# Designing a minibinder against a HEPN domain-containing protein

The target was a HEPN domain-containing protein from Methanomicrobiales.

Target sequence: MIFSWSQFVEIAEYLKEQGDNNQIPQEAAYRCSVSRAYYGAYRHAQNYAKDESSYMPETNGTDHVRLREWFEDKNMTPISRRLRRLHQWRKECDYNEPFQNIPNLLMCVQNSISTARDIIASLK

Starting binder sequence: QSNWSNKEGMTEEERQMVKFAASIVAFDNPRGITEKGGLETLGDLKMSLSEAKEMLPAIRRELAQ

Backbone model:
């Protein structure tokens, strides 16, 4: 099997399921699931933009925003909007003990996985 | 059918969905929530156009609290 970033979204689904079934600590599993779903979609989108020949990825934290701006410039606003939302939730899950912008973590996990799959499916 | 227009008639599950949807709509539309912007965001939740139009007033009420 050849690696693809969509496999990160499959790991996100697995982590969610293990948390659902209390096989691993539930909140940690959900937080990790959100993070992996975002990075699966983000790295896939980054590769798509690079393969279209006009985007030059950077290895620093500004690349998250630069990629979304590239999609805006291409009139792919739904991709940019979805990436922006998943990026914010990833930051919440990675860095915030009390959440500021996540009213329901399970719903965020479900939407992160679904939205990540939608982004990847849109960028073939 | 969900009763998005009547806060007192909503189930707890419906209330949680309104809170979640409101969070997303506000985040996706930082300059203000137009009907078009709200409906586009609610489309990401796999909601039909008809249901999204009915839910949007409940979302605006939630955000006004």
């Amino acid at each position: 099997m050849i690696f693809s970033w969509s496999q990160f979204v499959e790991i996100a689904e697995y982590l969610k399921e293990q948390g659902d079934n209390n096989q691993i600590p539930q909140e940690a599993a959900y937080r990790c699931s959100v993070s992996r779903a975002y990075y699966g979609a983000y790295r896939h989108a980054q590769n798509y933009a690079k393969d279209e020949s006009s985007y030059m990825p950077e290895t620093n934290g500004t690349d998250h925003v630069r990629l979304r701006e590239w999609f805006e410039d291409k009139n792919m606003t739904p991709i940019s909007r979805r990436l922006r939302r998943l990026h914010q939730w990833r930051k919440e899950c990675d860095y915030n003990e009390p959440f500021q912008n996540i009213p329901n973590l399970l719903m965020c996990v479900q939407n992160s996985i679904s939205t990540a799959r939608d982004i990847i499916a849109s960028l073939k | 059918q969900s009763n998005w227009s009547n806060k007192e008639g909503m189930t707890e599950e419906e209330r949680q969905m309104v809170k979640f949807a409101a969070s997303i709509v506000a985040f996706d539309n930082p300059r203000g929530i137009t009907e078009k912007g709200g409906l586009e965001t609610l489309g990401d939740l796999k909601m039909s156009l008809s249901e999204a139009k009915e839910m949007l007033p409940a979302i605006r009420r939630e955000l006004a609290q």

All structures and effects on binding described here were predicted by computer, not measured in a laboratory.

## Trial 1: Phe20His and Asp44Gly

Phe20, in the binder's first helix, rested against target Trp89, Met107, Cys108 and Asn111. Asp44, in its second helix, formed salt bridges with target Arg81, Arg82 and Arg85. The predicted effect of Phe20His with Asp44Gly was strongly unfavorable, and the starting design was kept.

The variant could not be placed reliably on the target. A smaller, more polar ring and the loss of a negative charge could each have been responsible.

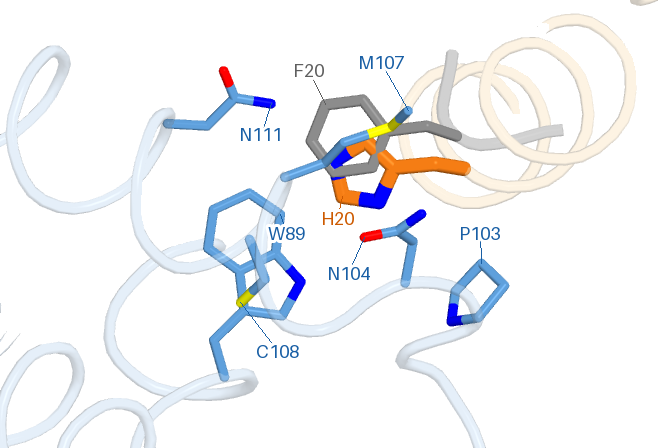
Phe20His near target Trp89, Met107, Cys108 and Asn111, with the old side chain gray, the new one orange and target residues blue. The close-ups each come from a single predicted structure, whose polar contacts are dashed; only those that persist from model to model count as bonds in the text.

## Trial 2: Gln16Glu

Gln16, in the binder's first helix, only grazed target Asn104 and Met107. Gln16Glu had a neutral influence on predicted binding and was not kept.

The glutamate formed a hydrogen bond to Asn104. At the rim of an interface, competition from water may leave such a bond worth little.

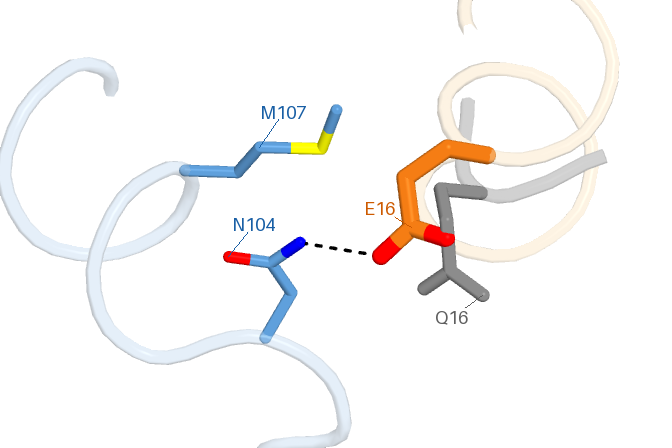
Gln16Glu beside target Asn104 and Met107.

## Trial 3: Asp28Ala

Asp28, in the binder's first helix, lay against target Arg81 and formed salt bridges with it and Arg85. When Asp28Ala was applied, predicted binding fell sharply, so the starting design stayed.

No dependable bound structure emerged. Alanine has no carboxylate, and probably left the closely spaced arginines short of a countercharge.

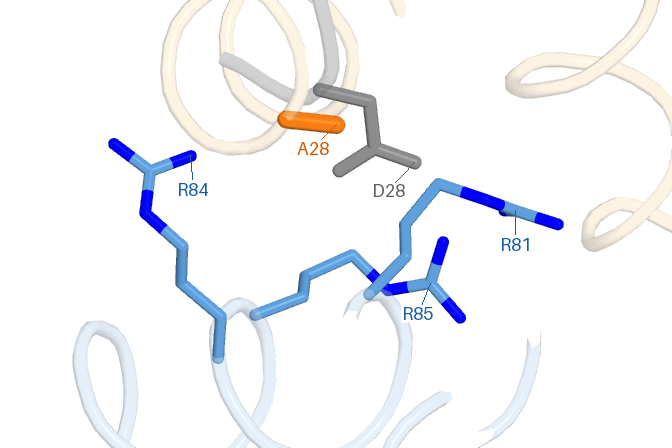
Asp28Ala with target Arg81, Arg84 and Arg85.

## Trial 4: Phe20Tyr, Phe27Trp and Asp28Leu

In the binder's first helix, Phe20 covered the patch around target Trp89, and Asp28 paired with target Arg81 and Arg85. Binder Phe27 lay along target Arg84, Arg85 and Gln88, with a backbone hydrogen bond to Arg84. As far as modelled binding went, the combination was highly detrimental, and it was dropped.

The binder's position became uncertain. The enlarged rings may have fitted poorly, although losing the Asp28 charge could have been enough.

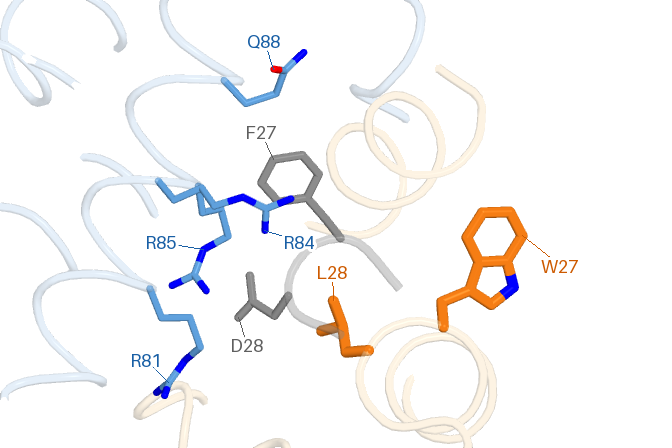
Phe27Trp and Asp28Leu, overlaid on the earlier design's pose, with target Arg81, Arg84, Arg85 and Gln88.

## Trial 5: Asp28Val

Binder Asp28, the partner of target Arg81 and Arg85, became valine. On this prediction, Asp28Val would make binding much weaker, and the starting design remained the best design so far.

Again there was no reliable complex. Valine is close to aspartate in size yet fared like alanine, suggesting that charge mattered here more than bulk.

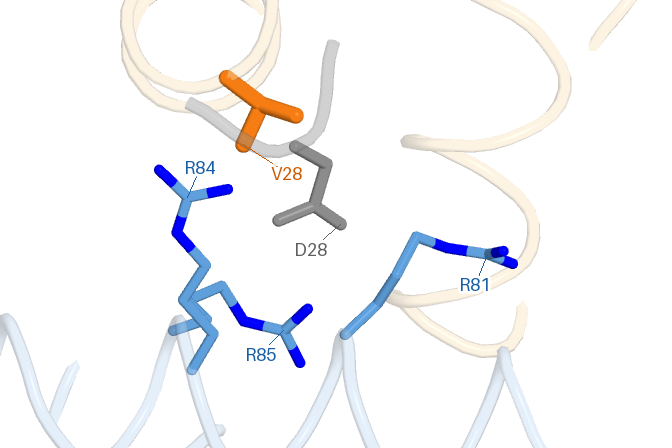
Asp28Val with target Arg81, Arg84 and Arg85.

## Trial 6: Phe20Trp

Phe20Trp enlarged the binder ring that sat against target Trp89, Met107, Cys108 and Asn111. The prediction for binding was unfavorable, so phenylalanine stayed.

Tryptophan kept Met107 and Asn111 and reached target Pro103, but lost Trp89 and Cys108. Binder Met17 gained contact with Met107, while binder Ser23 parted from Pro103. The larger ring apparently could not settle where phenylalanine had.

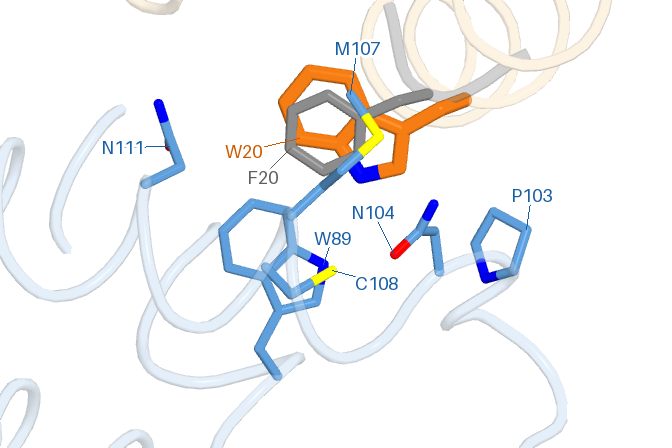
Phe20Trp among target Trp89, Pro103, Met107, Cys108 and Asn111.

## Trial 7: Gln16Val, Thr41Trp and Asp44Tyr

Binder Gln16 brushed target Asn104 and Met107. In the binder's second helix, Thr41 just reached target Arg81, and Asp44 bridged Arg81, Arg82 and Arg85. These changes together strongly disfavored predicted binding and were discarded.

The variant had no clear placement. Replacing an acid and adding bulky rings beside the arginines was a plausible cause, but no change was tested alone.

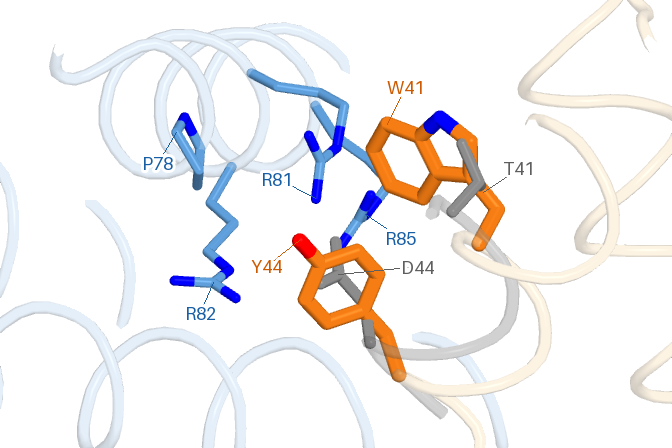
Asp44Tyr and Thr41Trp, overlaid on the earlier design's pose, with target Pro78, Arg81, Arg82 and Arg85.

## Trial 8: Ile24Val

Ile24, in the binder's first helix, pressed against target Arg85 and Trp89. With Ile24Val applied, predicted binding went up, and this variant became the best design so far.

Valine kept the same partners, while binder Met17 now met target Met107 and binder Leu45 met target Asn111. Trimming one carbon may have let the surrounding surfaces sit closer.

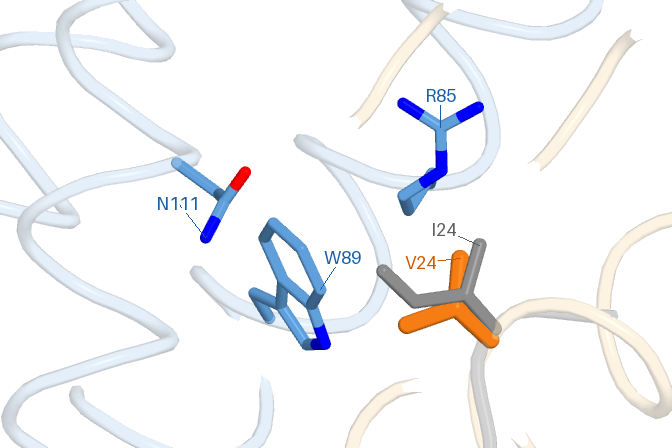
Ile24Val with target Arg85, Trp89 and Asn111.

## Trial 9: Ser50Glu

Ser50, in the binder's third helix, had no lasting contact with the target. For computed binding, Ser50Glu was neutral, and the Val24 design was kept unchanged.

The glutamate found no partner either, so its charge was probably too remote to matter.

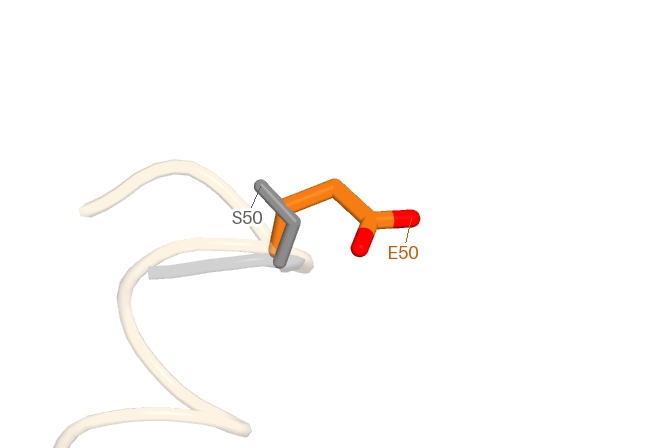
Ser50Glu, with no target residue near enough to draw.

## Trial 10: Ser23Thr, Val24Ala and Asp44Asn

In the binder's first helix, Ser23 touched target Pro103, and Val24 touched target Arg85 and Trp89. Binder Asp44 paired with the target's arginine cluster. On this prediction, the changes would make binding much weaker, and none was kept.

Thr23 met target Asn101 instead, Ala24 retained only Trp89, and Asn44 traded the salt bridges for a hydrogen bond to Arg85. Among other rearrangements, binder Asp28 lost its bridge to target Arg81. Both lost charge and looser packing may have contributed.

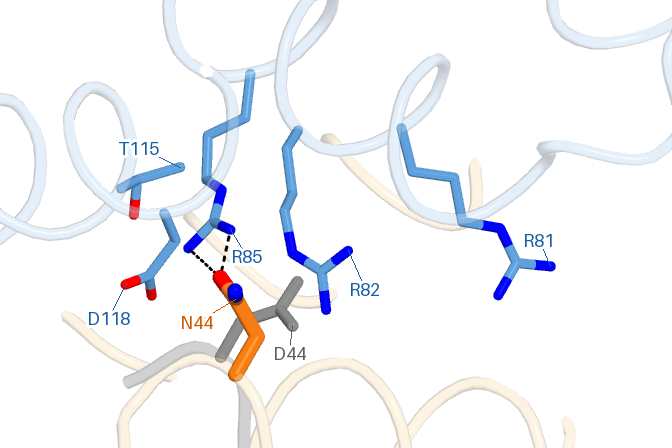
Asp44Asn with target Arg81, Arg82 and Arg85.

## Trial 11: Asp44Met and Lys46Gln

Binder Asp44 bridged target Arg81, Arg82 and Arg85, while Lys46, in the following binder loop, bridged target Asp118. The modelled effect of Asp44Met with Lys46Gln was very unfavorable, and the Val24 design stood.

Met44 leaned on target Pro78 and Arg81, Gln46 hydrogen-bonded to Asp118, and binder Asp28 lost hold of Arg81. Neutral contacts seemed a poor substitute for the charge pairs, though the cost of each change was unknown.

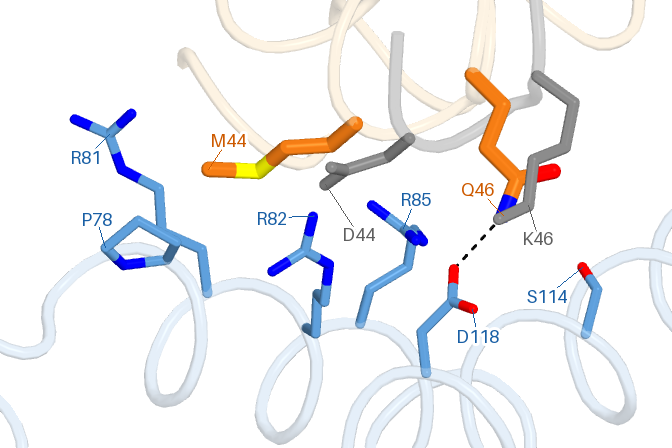
Asp44Met and Lys46Gln with target Pro78, Arg81, Arg82, Arg85 and Asp118.

## Trial 12: Val24Ile, Phe27Thr and Glu40Gln

Binder Val24 contacted target Arg85 and Trp89, and binder Phe27 spanned target Arg84, Arg85 and Gln88. Glu40, in the binder's second helix, formed a salt bridge with target Arg81. These changes within the binding region heavily disfavored predicted binding and were dropped.

No trustworthy arrangement resulted. Isoleucine had been tolerated at the start, so the lost ring, the lost charge or both probably added to the damage.

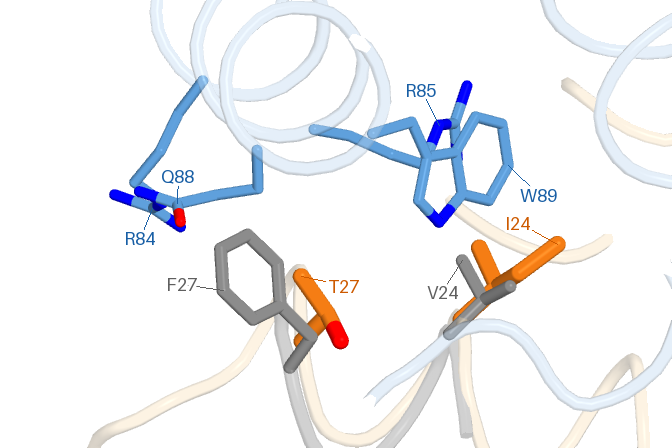
Phe27Thr and Val24Ile with target Arg84, Arg85, Gln88 and Trp89.

## Trial 13: Gln16Glu and Met17Lys

In the binder's first helix, Gln16 skimmed target Pro103, Asn104 and Met107, and its neighbor Met17 rested on Met107. When Gln16Glu and Met17Lys were applied, predicted binding rose, and both joined Val24 in the best design so far.

Glu16 lay at the fringe of Asn104 and Met107, and Lys17 scarcely reached Met107, so contacts did not explain the gain. Gln16Glu alone had been neutral in the starting design, hinting at a role for the lysine or the combination.

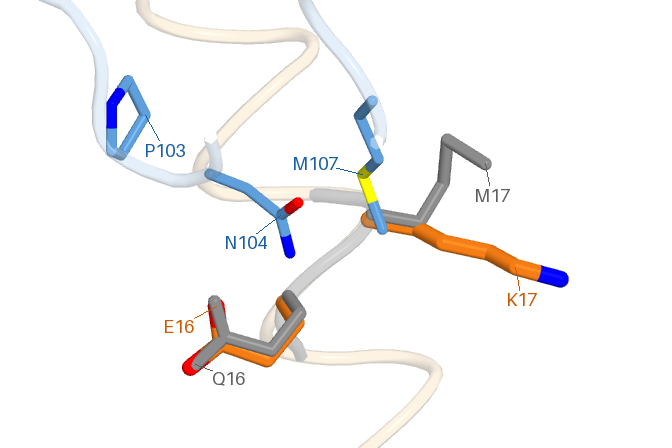
Gln16Glu and Met17Lys near target Pro103, Asn104 and Met107.

## Trial 14: Lys19Glu and Lys46Arg

Lys19, in the binder's first helix, lay across target Pro103, and binder Lys46 paired with target Asp118. In terms of predicted binding, Lys19Glu with Lys46Arg was detrimental, so both lysines stayed.

Arg46 preserved the salt bridge, whereas Glu19 made only faint contact with Pro103. The shorter glutamate may have covered the proline less well, but a cost from arginine could not be excluded.

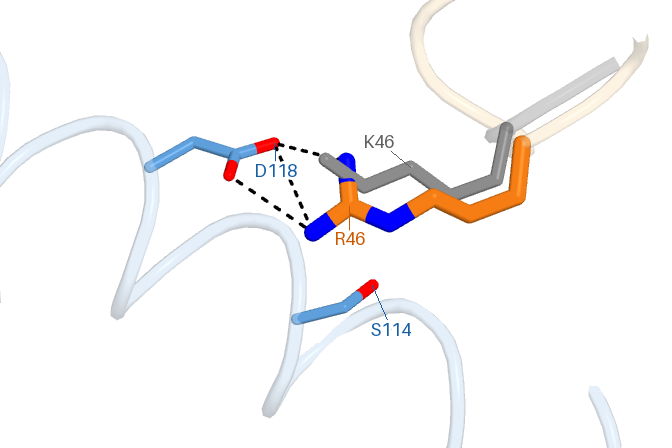
Lys46Arg with target Ser114 and Asp118.

## Trial 15: Lys17Met and Ser23Val

Binder Lys17 lightly touched target Met107, and binder Ser23 sat against target Pro103. According to the prediction, Lys17Met with Ser23Val would make binding far weaker, and neither was kept.

Met17 regained Met107 and Val23 contacted Pro103, but the binder shifted on the target. Earlier designs had accommodated methionine, so the branched valine was the likelier cause of the shift, though it was not isolated.

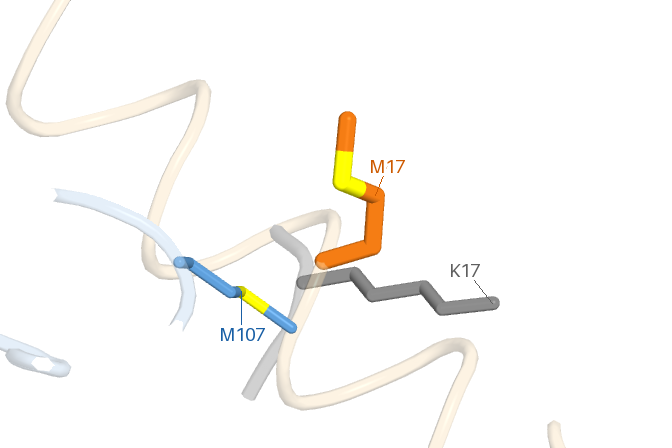
Lys17Met beside target Met107.

## Trial 16: Lys36Glu, Met47Tyr and Glu62Tyr

Lys36 sat in the binder's second helix, Met47 in a loop and Glu62 in the third helix, none in regular contact with the target. The predicted effect of these changes was favorable, and all were carried into the best design so far.

The new residues did not engage the target either, leaving the gain unexplained by contacts. An effect on the binder's own fold was one possibility.

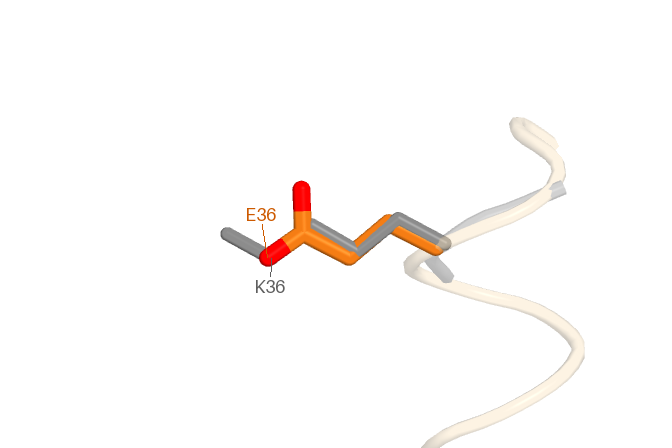
Lys36Glu, with no target residue close enough to show.

## Trial 17: Ser5Gly and Gly43Ser

Neither Ser5, in an early binder loop, nor Gly43, in its second helix, consistently touched the target. Ser5Gly with Gly43Ser had little influence on modelled binding and was not adopted.

The replacements also stayed clear of the target, which probably accounted for the result.

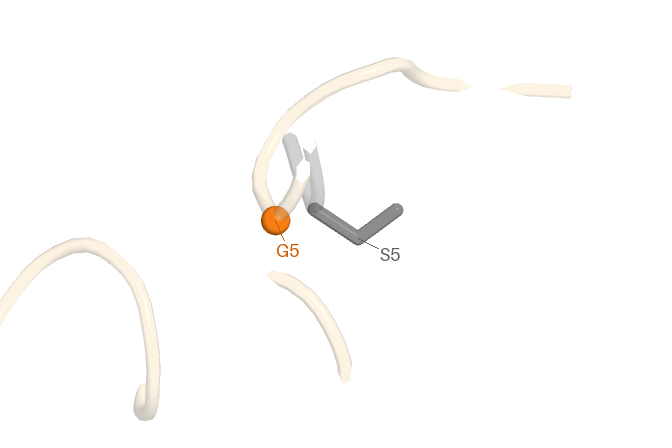
Ser5Gly, with no target residue within drawing range.

## Trial 18: Lys7Pro, Arg15Lys and Ser50Glu

Binder Lys7 lay in a loop, Arg15 in the first helix and Ser50 in the third, all without a persistent target partner. With these changes applied, predicted binding stayed about flat, and the best design so far was unchanged.

No stable contacts formed, consistent with positions that contributed little to the interface.

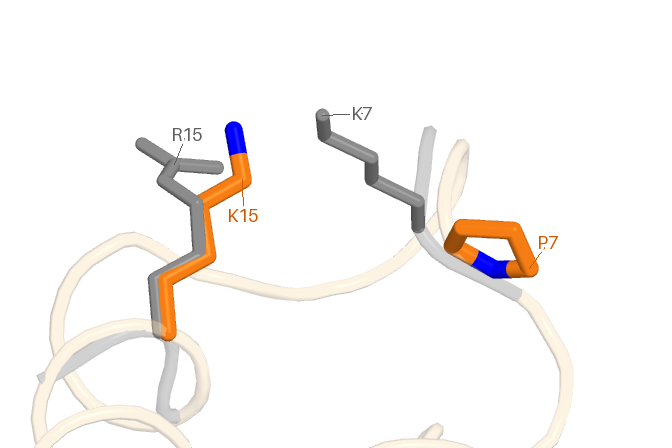
Lys7Pro and Arg15Lys, with no target residue near enough to show.

## The final design

The overall best design came from trial 16 and carried Gln16Glu, Met17Lys, Ile24Val, Lys36Glu, Met47Tyr and Glu62Tyr. It was predicted to bind far better than the starting design, with a confidently modelled interface.

Final binder sequence: QSNWSNKEGMTEEEREKVKFAASVVAFDNPRGITEEGGLETLGDLKYSLSEAKEMLPAIRRYLAQ

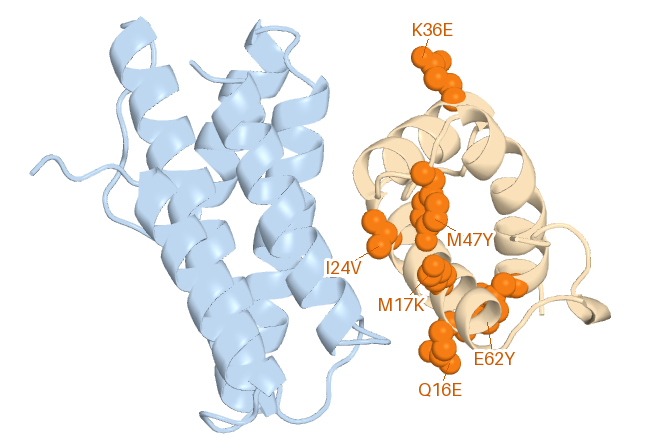
The final complex, with the target pale blue, the binder pale orange and side chains that differ from the start as orange spheres.

## What this target wants from a binder

The predictions favored acidic side chains facing target Arg81, Arg82 and Arg85, supplied by binder Asp28, Glu40 and Asp44. Every variant that removed one of these charges fared much worse, although only Asp28 was tested alone. Binder Lys46 supplied a complementary positive charge for target Asp118.

They also favored closely sized side chains along the binder's first helix: Phe20 against target Trp89, Met107 and Cys108, Val24 against target Arg85 and Trp89, and Phe27 along target Arg84, Arg85 and Gln88. Phenylalanine outperformed tryptophan at position 20, and valine outperformed isoleucine at 24. Support for keeping Phe27, and the binder's long Lys19 and small Ser23 beside target Pro103, came only from combined changes.

The predictions thus argued against neutralizing the interface acids or adding bulk at binder positions 20, 24 and possibly 23. Changes at the rim or away from the target were generally safer, and sometimes helped for reasons the contacts did not reveal.